# Side-chain replacements in a minibinder against a winged helix-turn-helix protein

The surface covered by this binder combined an arginine-rich helix, the loop leading into it, and a neighbouring threonine-bearing stretch. It belonged to a winged helix-turn-helix domain-containing protein from Pseudonocardiaceae, and the 70-residue binder lay across it with two helices.

Target sequence: MDERHGEVNVSQRGTYRVIAAELTRRIKDGTYAAGSLLPSEPTLAKEFGVARNTIRSALGTLEAAGAVEALPGQGRRIAGEPDQGVESTTAYERVAAALRAGIQEGKFDAELPLPSEVRLMDEHGVSRNTVRRAYRLLQEEGTIVIRHGAGAFVAPTADDAAQQQRGGR

Starting binder: NEELEAELARFLREEEKELEDIMGDFLADVRRAGGSERAMMRAIKQFRKDMREFADDFRFGLRRRLAAAQ

Predicted complex (target, then binder):
């Protein structure tokens, strides 16, 4: 059905970006209060008339931007400081912060490439330039390195930071 | 003052470089479209999203630097 547009996944990815933007707007305008729980994935899927995977992608974008926090067994909590969460930072800083947090928490294998530009665009619902700026920010601060022809990787000093994070004193 | 002017000049040079990158990406997308109307519309939509996010980020970056100069 959607094959005539070249890529069905691209169309669905565009839909989740619209949903992410709407959820962000609701957080900014106070429809969802800071510290409260966001409606569940099934509830949001029903409201927007989309598959749960589409909602999950939109919520992943908000998590990456720091607008919500996943709480195992409870759902997703809106960040406790609404004025400092989403509205006070650039889009590329929010993407960079999400990646930096994942690196600090050890979620990325240092021997494998970090997510591709296209994957990050899809996951965060942001433009190509925003992802490029986020990676440049991380590279300039020394959090990642770019290896020509192989992609982006956690910087070697991340091993030292991870060691410090684990309390290796 | 001189510190603010230097920081704004650096910020504006960085933003100019990003704008050039956005325009370069658009031109590359247009070339890849090869006359396809569908591909051209995708390139235009991508360019508009790049510019919208660039403008939003520029505003926050400028506001932050001006506030830091108080």
């Amino acid at each position: 059905m959607d094959e005539r547009h070249g890529e069905v996944n691209v169309s669905q990815r565009g839909t989740y970006r619209v949903i992410a933007a709407e959820l962000t707007r609701r957080i900014k305008d106070g429809t969802y209060a800071a510290g409260s729980l966001l409606p569940s994935e099934p509830t949001l899927a029903k409201e927007f008339g989309v598959a749960r995977n589409t909602i999950r992608s939109a919520l992943g974008t908000l998590e990456a931007a720091g607008a919500v926090e996943a709480l195992p067994g409870q759902g997703r909590r809106i960040a406790g400081e609404p004025d400092q969460g989403v509205e006070s930072t650039t889009a590329y800083e929010r993407v960079a912060a999400a990646l930096r947090a994942g690196i600090q928490e050890g979620k990325f294998d240092a021997e494998l490439p970090l997510p591709s530009e296209v994957r990050l665009m899809d996951e965060h619902g942001v433009s190509r330039n925003t992802v490029r700026r986020a990676y440049r920010l991380l590279q300039e601060e020394g959090t990642i390195v770019i290896r020509h022809g192989a992609g982006a990787f956690v910087a070697p000093t991340a091993d030292d930071a991870a060691q410090q994070q684990r309390g290796g004193r | 003052n001189e510190e603010l002017e230097a920081e704004l000049a650096r910020f504006l040079r960085e933003e100019e470089k990003e704008l050039e990158d956005i325009m370069g990406d658009f031109l590359a997308d247009v070339r890849r479209a090869g006359g396809s109307e569908r591909a051209m519309m995708r390139a235009i939509k991508q360019f508009r999203k790049d510019m919208r996010e660039f403008a939003d980020d520029f505003r926050f970056g400028l506001r932050r630097r001006l506030a830091a100069a108080q």

All structures and binding changes here were computed by a predictive model, not measured. Each mutant was built from and compared with the current lead, initially the starting binder.

## D25→R

In the binder's first helix, D25 rested against target R128 and formed a salt bridge with R132. Arginine here sharply reduced predicted binding. No reliable complex emerged, probably because a positive side chain now faced positive neighbours.

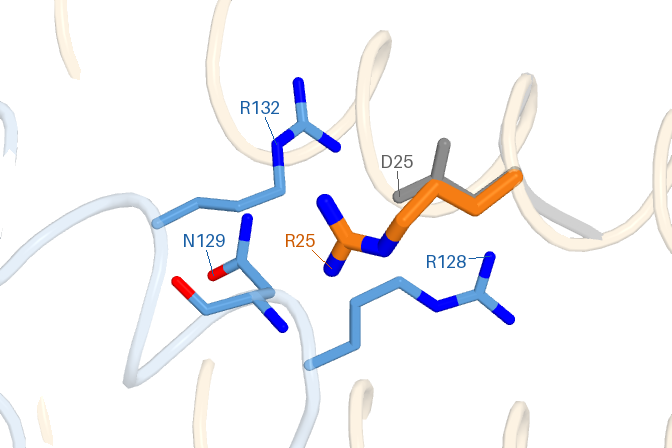
D25→R overlaid on the earlier pose near target R128, N129 and R132, with the old side chain gray, the new one orange and target residues blue. Each close-up shows one of several predicted models, with close polar atoms joined by dashes; some don't hold up in repeat predictions, and the text doesn't count them.

## R64→Y

Binder R64, in the second helix, paired with target E93. Tyrosine was predicted to be severely damaging. The binder's placement became uncertain, plausibly because a neutral ring could not supply that salt bridge.

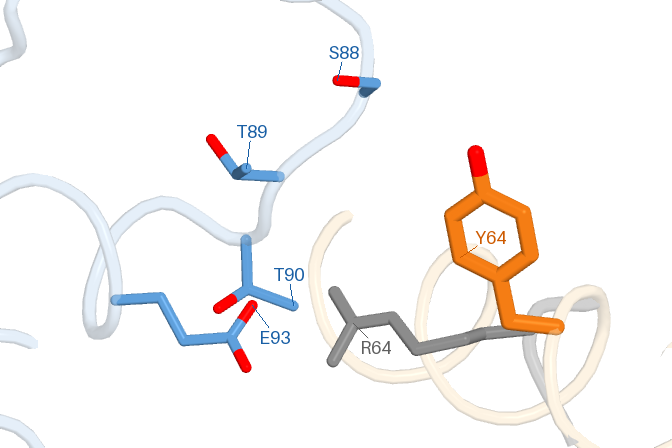
R64→Y overlaid on the earlier pose near target T90 and E93.

## R38→K

R38, also in the binder's second helix, had no consistent target partner. With lysine, predicted binding was essentially unchanged. K38 found no partner either, as might be expected of a conservative replacement outside the interface. The current lead stayed.

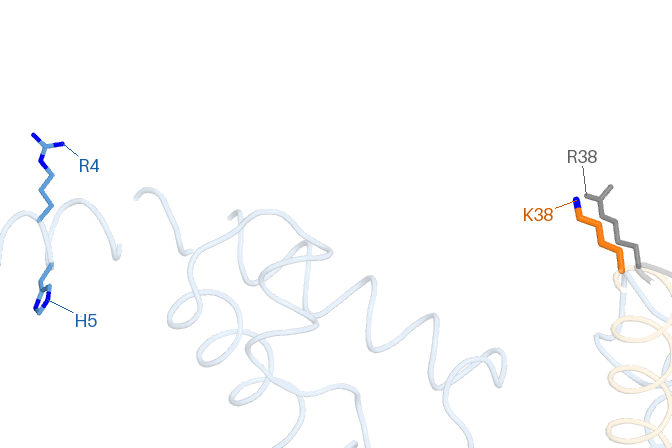
R38→K with target R4 and H5.

## E53→A

Binder E53 lay against target V126 and S127, hydrogen bonding to T130 and to both the side chain and backbone of S127. Predicted binding fell steeply with alanine. No dependable pose remained, likely because a methyl group cannot accept hydrogen bonds.

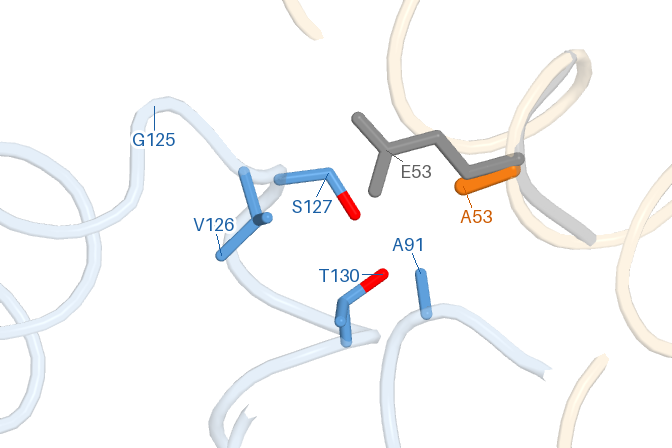
E53→A overlaid on the earlier pose near target V126, S127 and T130.

## E15→D, E53→D and R63→M

This mutant shortened binder E15, which paired with target R133, and E53, which bonded to target S127 and T130. It also replaced R63, which lacked a regular contact. Together, these were predicted to be highly damaging. The complex could not be modelled convincingly; shorter acids might have fallen short of their partners, but no single replacement could be blamed.

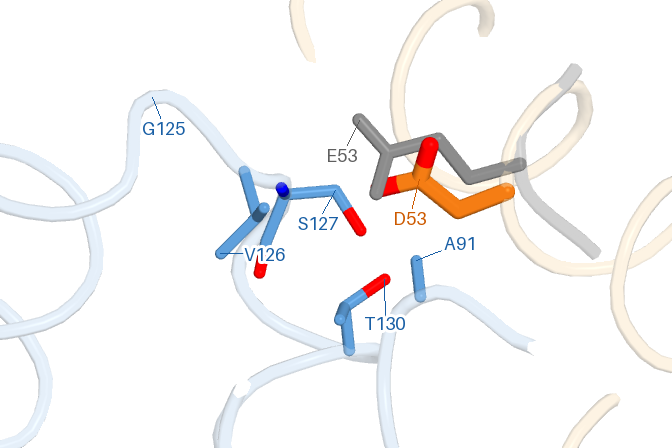
E53→D overlaid on the earlier pose near target S127 and T130.

## E14→R, D25→S and E53→D

Binder E14 had no stable contact, D25 met target R128 and R132, and E53 bonded to target S127 and T130. Replacing all three improved predicted binding, and this mutant became the current lead.

S25 hydrogen bonded to target R132, D53 preserved the bonds to S127 and T130, and R14 had no firm partner. Binder K49 largely withdrew from the target loop. Credit could not be divided, but aspartate was evidently workable at 53, and 25 did not require an acid in this combination.

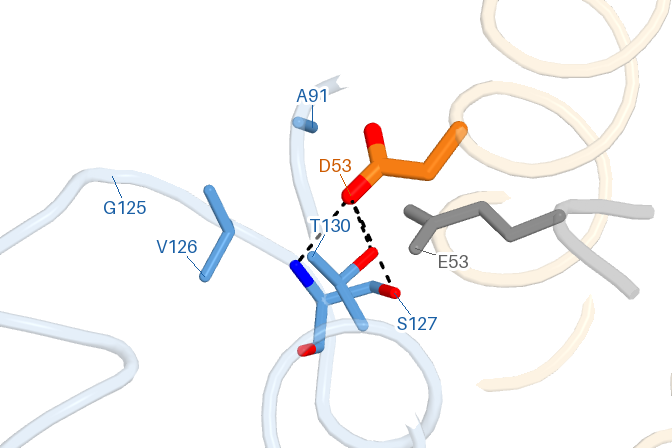
E53→D with target V126, S127 and T130.

## K49→I

Binder K49 now only grazed target S127. Isoleucine reduced predicted binding, although it sat more closely against that serine. The contacts did not explain the loss; perhaps a branched hydrocarbon suited this polar edge poorly.

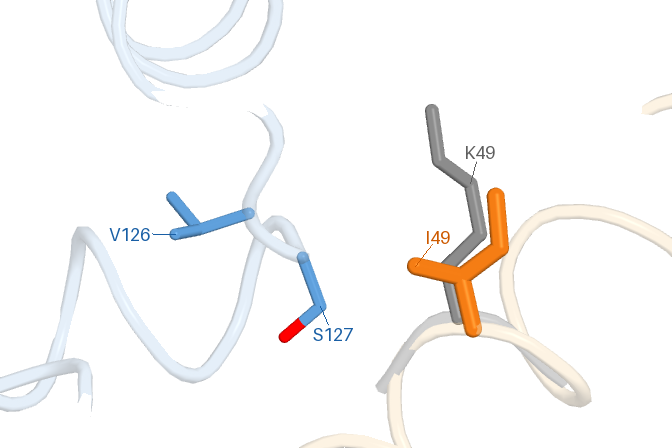
K49→I near target V126 and S127, with the old binder overlaid on the new pose.

## F60→Q

The ring of binder F60 lay along target S88, T89 and T90. Glutamine was predicted to be tolerated, leaving the current lead in place. Q60 hydrogen bonded to the T90 backbone, while binder E18 gained a bond to target N129 and binder R64 one to the S88 backbone. These may have offset the lost ring contacts.

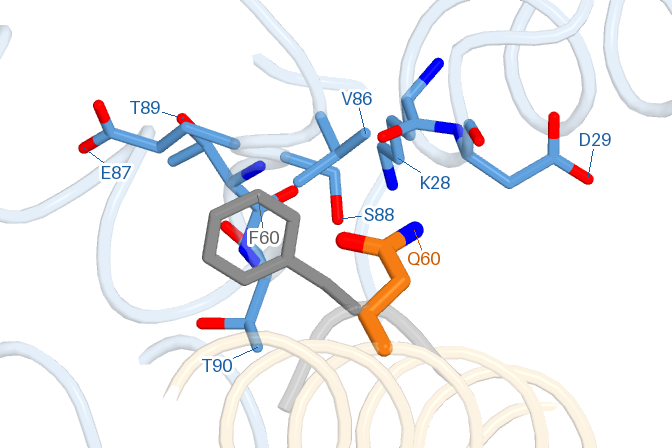
F60→Q with target residues including S88, T89 and T90.

## F60→V

The same binder phenylalanine, against target S88 to T90, was next changed to valine. Predicted binding improved, and V60 was carried forward.

Valine nestled against target E87, T89 and T90. The new E18 and R64 bonds appeared again, and binder D50 gained contact with target S127. Since glutamine had produced those same bonds without a benefit, a compact nonpolar fit against the threonines may have made the difference.

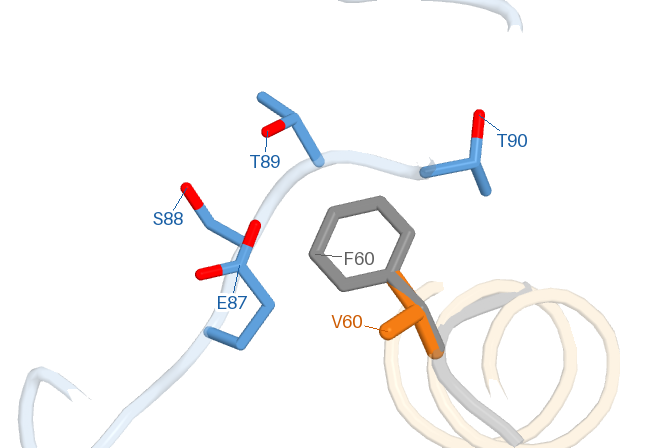
F60→V near target E87, T89 and T90, with the old binder overlaid on the new pose.

## I22→V, D53→P and R63→K

Binder I22 touched target N129, D53 bonded to target S127 and T130, and R63 brushed target V86 and E87. The combined replacements greatly reduced predicted binding and left the pose unresolved. Proline was the likeliest cause, since it removes the carboxylate and disrupts helices, but it was not tested alone.

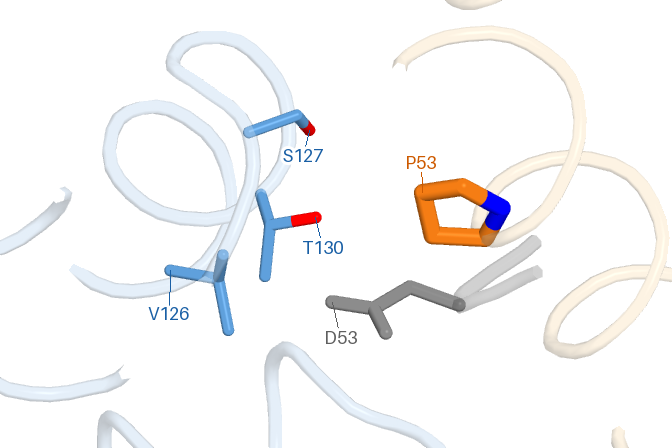
D53→P with target V126, S127 and T130.

## E7→S

E7, early in the binder's first helix, made no lasting target contact. Serine was predicted to be advantageous and joined the current lead.

The pose shifted: S7 hydrogen bonded to target D29, and binder R10 formed salt bridges with target E22 and D29, although it also approached positive R26. Binder D50 and V60 gave up some contacts. Removing a negative charge probably let this end of the helix approach the target's acidic patch.

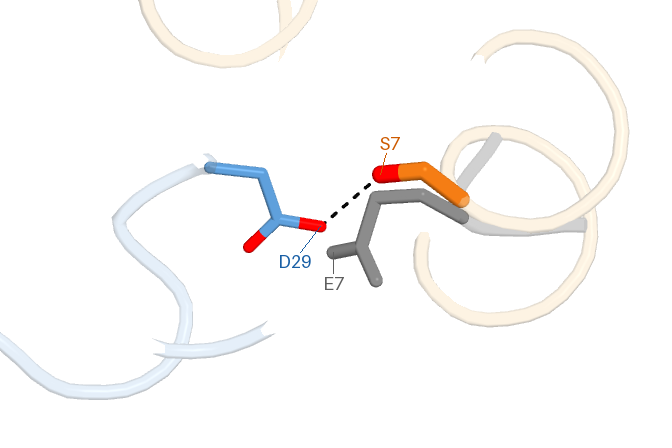
E7→S near target D29, with the old binder overlaid on the new pose.

## D57→M

Binder D57 fitted against target T90, A91 and Y92 and hydrogen bonded to the A91 backbone. Methionine caused a large drop in predicted binding. No trustworthy pose was found, suggesting that a longer, nonpolar side chain could not stand in for the short backbone-bonding acid.

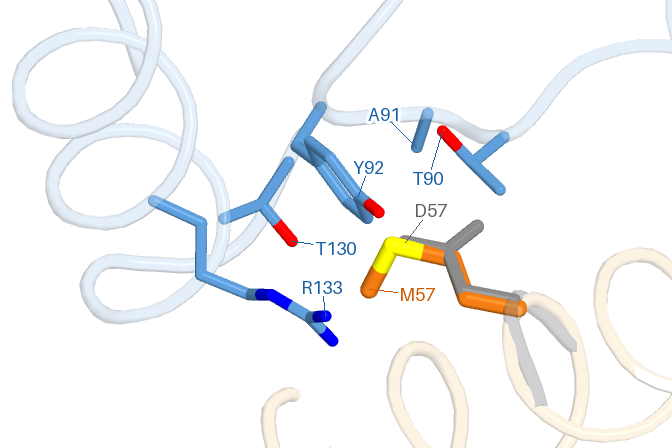
D57→M overlaid on the earlier pose near target T90, A91 and Y92.

## E18→R

Binder E18 formed salt bridges with target R133 and R136. Reversing its charge was predicted to be very damaging. The binder no longer docked reliably, presumably because attraction to those arginines had become repulsion.

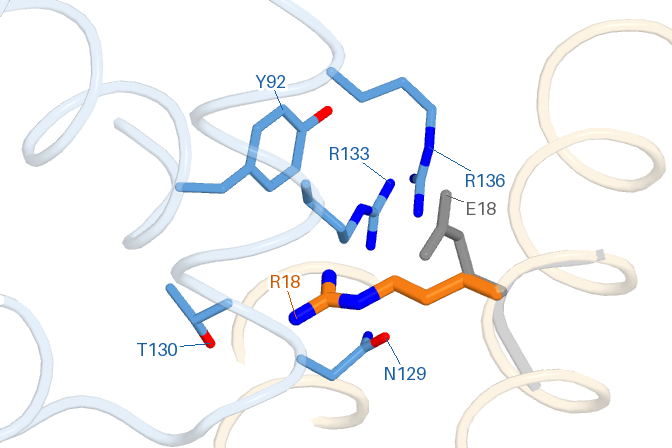
E18→R overlaid on the earlier pose near target R133 and R136.

## R14→T

Binder R14 made only glancing contact with target T31 and E140. Threonine left predicted binding about the same and merely skimmed target R133. The position seemed to contribute little, and the current lead kept R14.

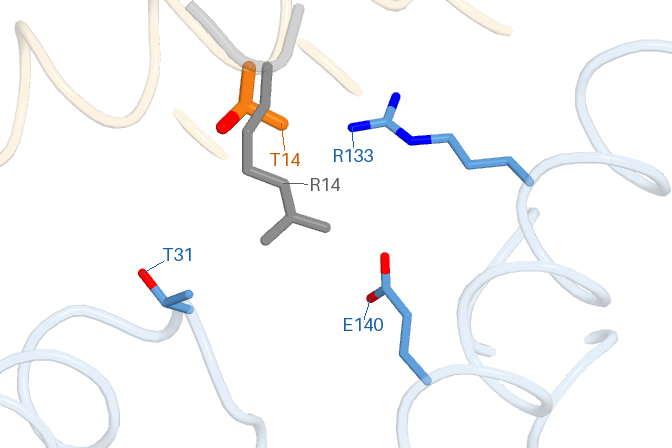
R14→T with target T31, R133 and E140.

## E15→P, K49→E and D57→Y

Binder E15 paired with target R133, K49 lightly touched target S127, and D57 bonded to the target's A91 backbone. Predicted binding was much reduced in the triple mutant, which had no well-defined pose. A helix-breaking proline, a reversed charge or a bulky ring could each have contributed.

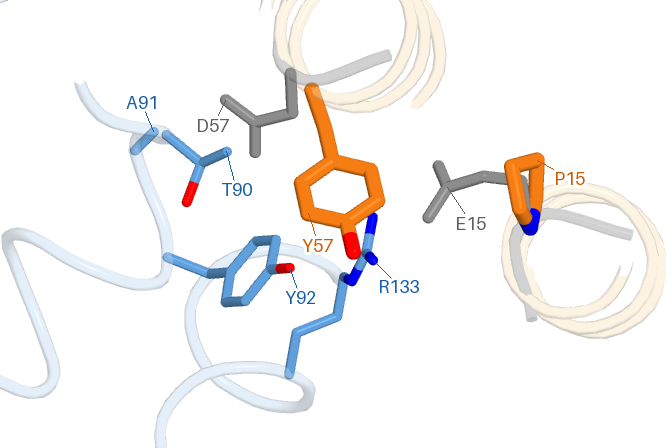
D57→Y and E15→P overlaid on the earlier pose near target T90, A91, Y92 and R133.

## E18→Q, D57→E and R64→M

Binder E18 paired with target R133 and R136, and D57 sat against target T90 to Y92. Binder R64 bridged to target E93 and bonded to the G30 and S88 backbones. This combination was predicted to be strongly damaging, and no credible complex formed. It neutralized charged partners and lengthened a closely fitted acid at once, so the causes could not be separated.

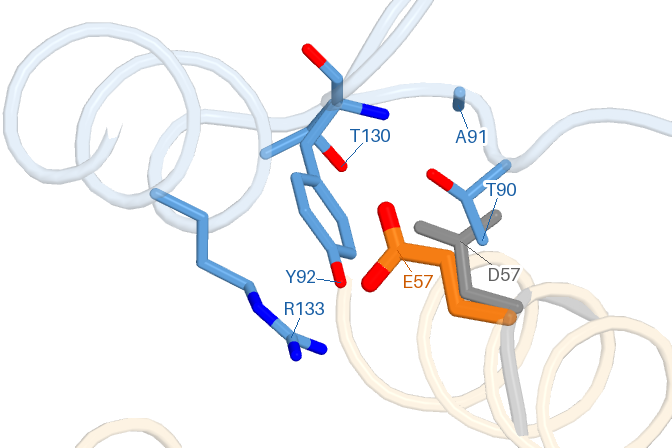
D57→E overlaid on the earlier pose near target T90, A91 and Y92.

## What the target wants from a binder

The best design carried E7→S, E14→R, D25→S, E53→D and F60→V. Its interface was modelled with confidence, and its predicted binding was greatly improved over the start.

Final binder: NEELEASLARFLRREEKELEDIMGSFLADVRRAGGSERAMMRAIKQFRKDMRDFADDFRVGLRRRLAAAQ

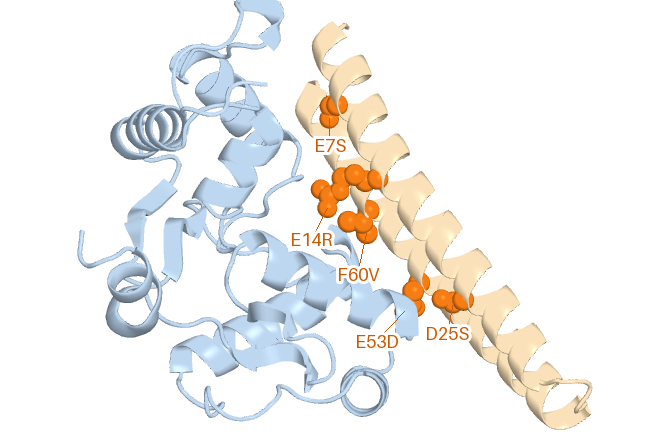
The final complex, with the target pale blue, the binder pale orange and side chains that differ from the start as orange spheres.

The predictions favored acids facing the target's arginine-rich helix, especially binder E18 opposite R133 and R136. Binder E15, D21 and D29 added salt bridges there, although none was tested alone. On the second helix, they favored a carboxylate at 53 for target S127 and T130, aspartate at 57 for the A91 backbone, and arginine at 64 for E93.

Smaller neutral residues suited other sites: valine at 60 against the target's threonines, serine at 7 beside target D29, and serine at 25, which was tested only in combination. Binder positions 14 and 38 accepted the alternatives tried.

The predictions argued against arginine at binder positions 18 or 25, isoleucine at 49, and exchanging the polar contacts at 53, 57 or 64 for hydrophobic side chains. Helical prolines also looked risky, though they appeared only alongside other replacements.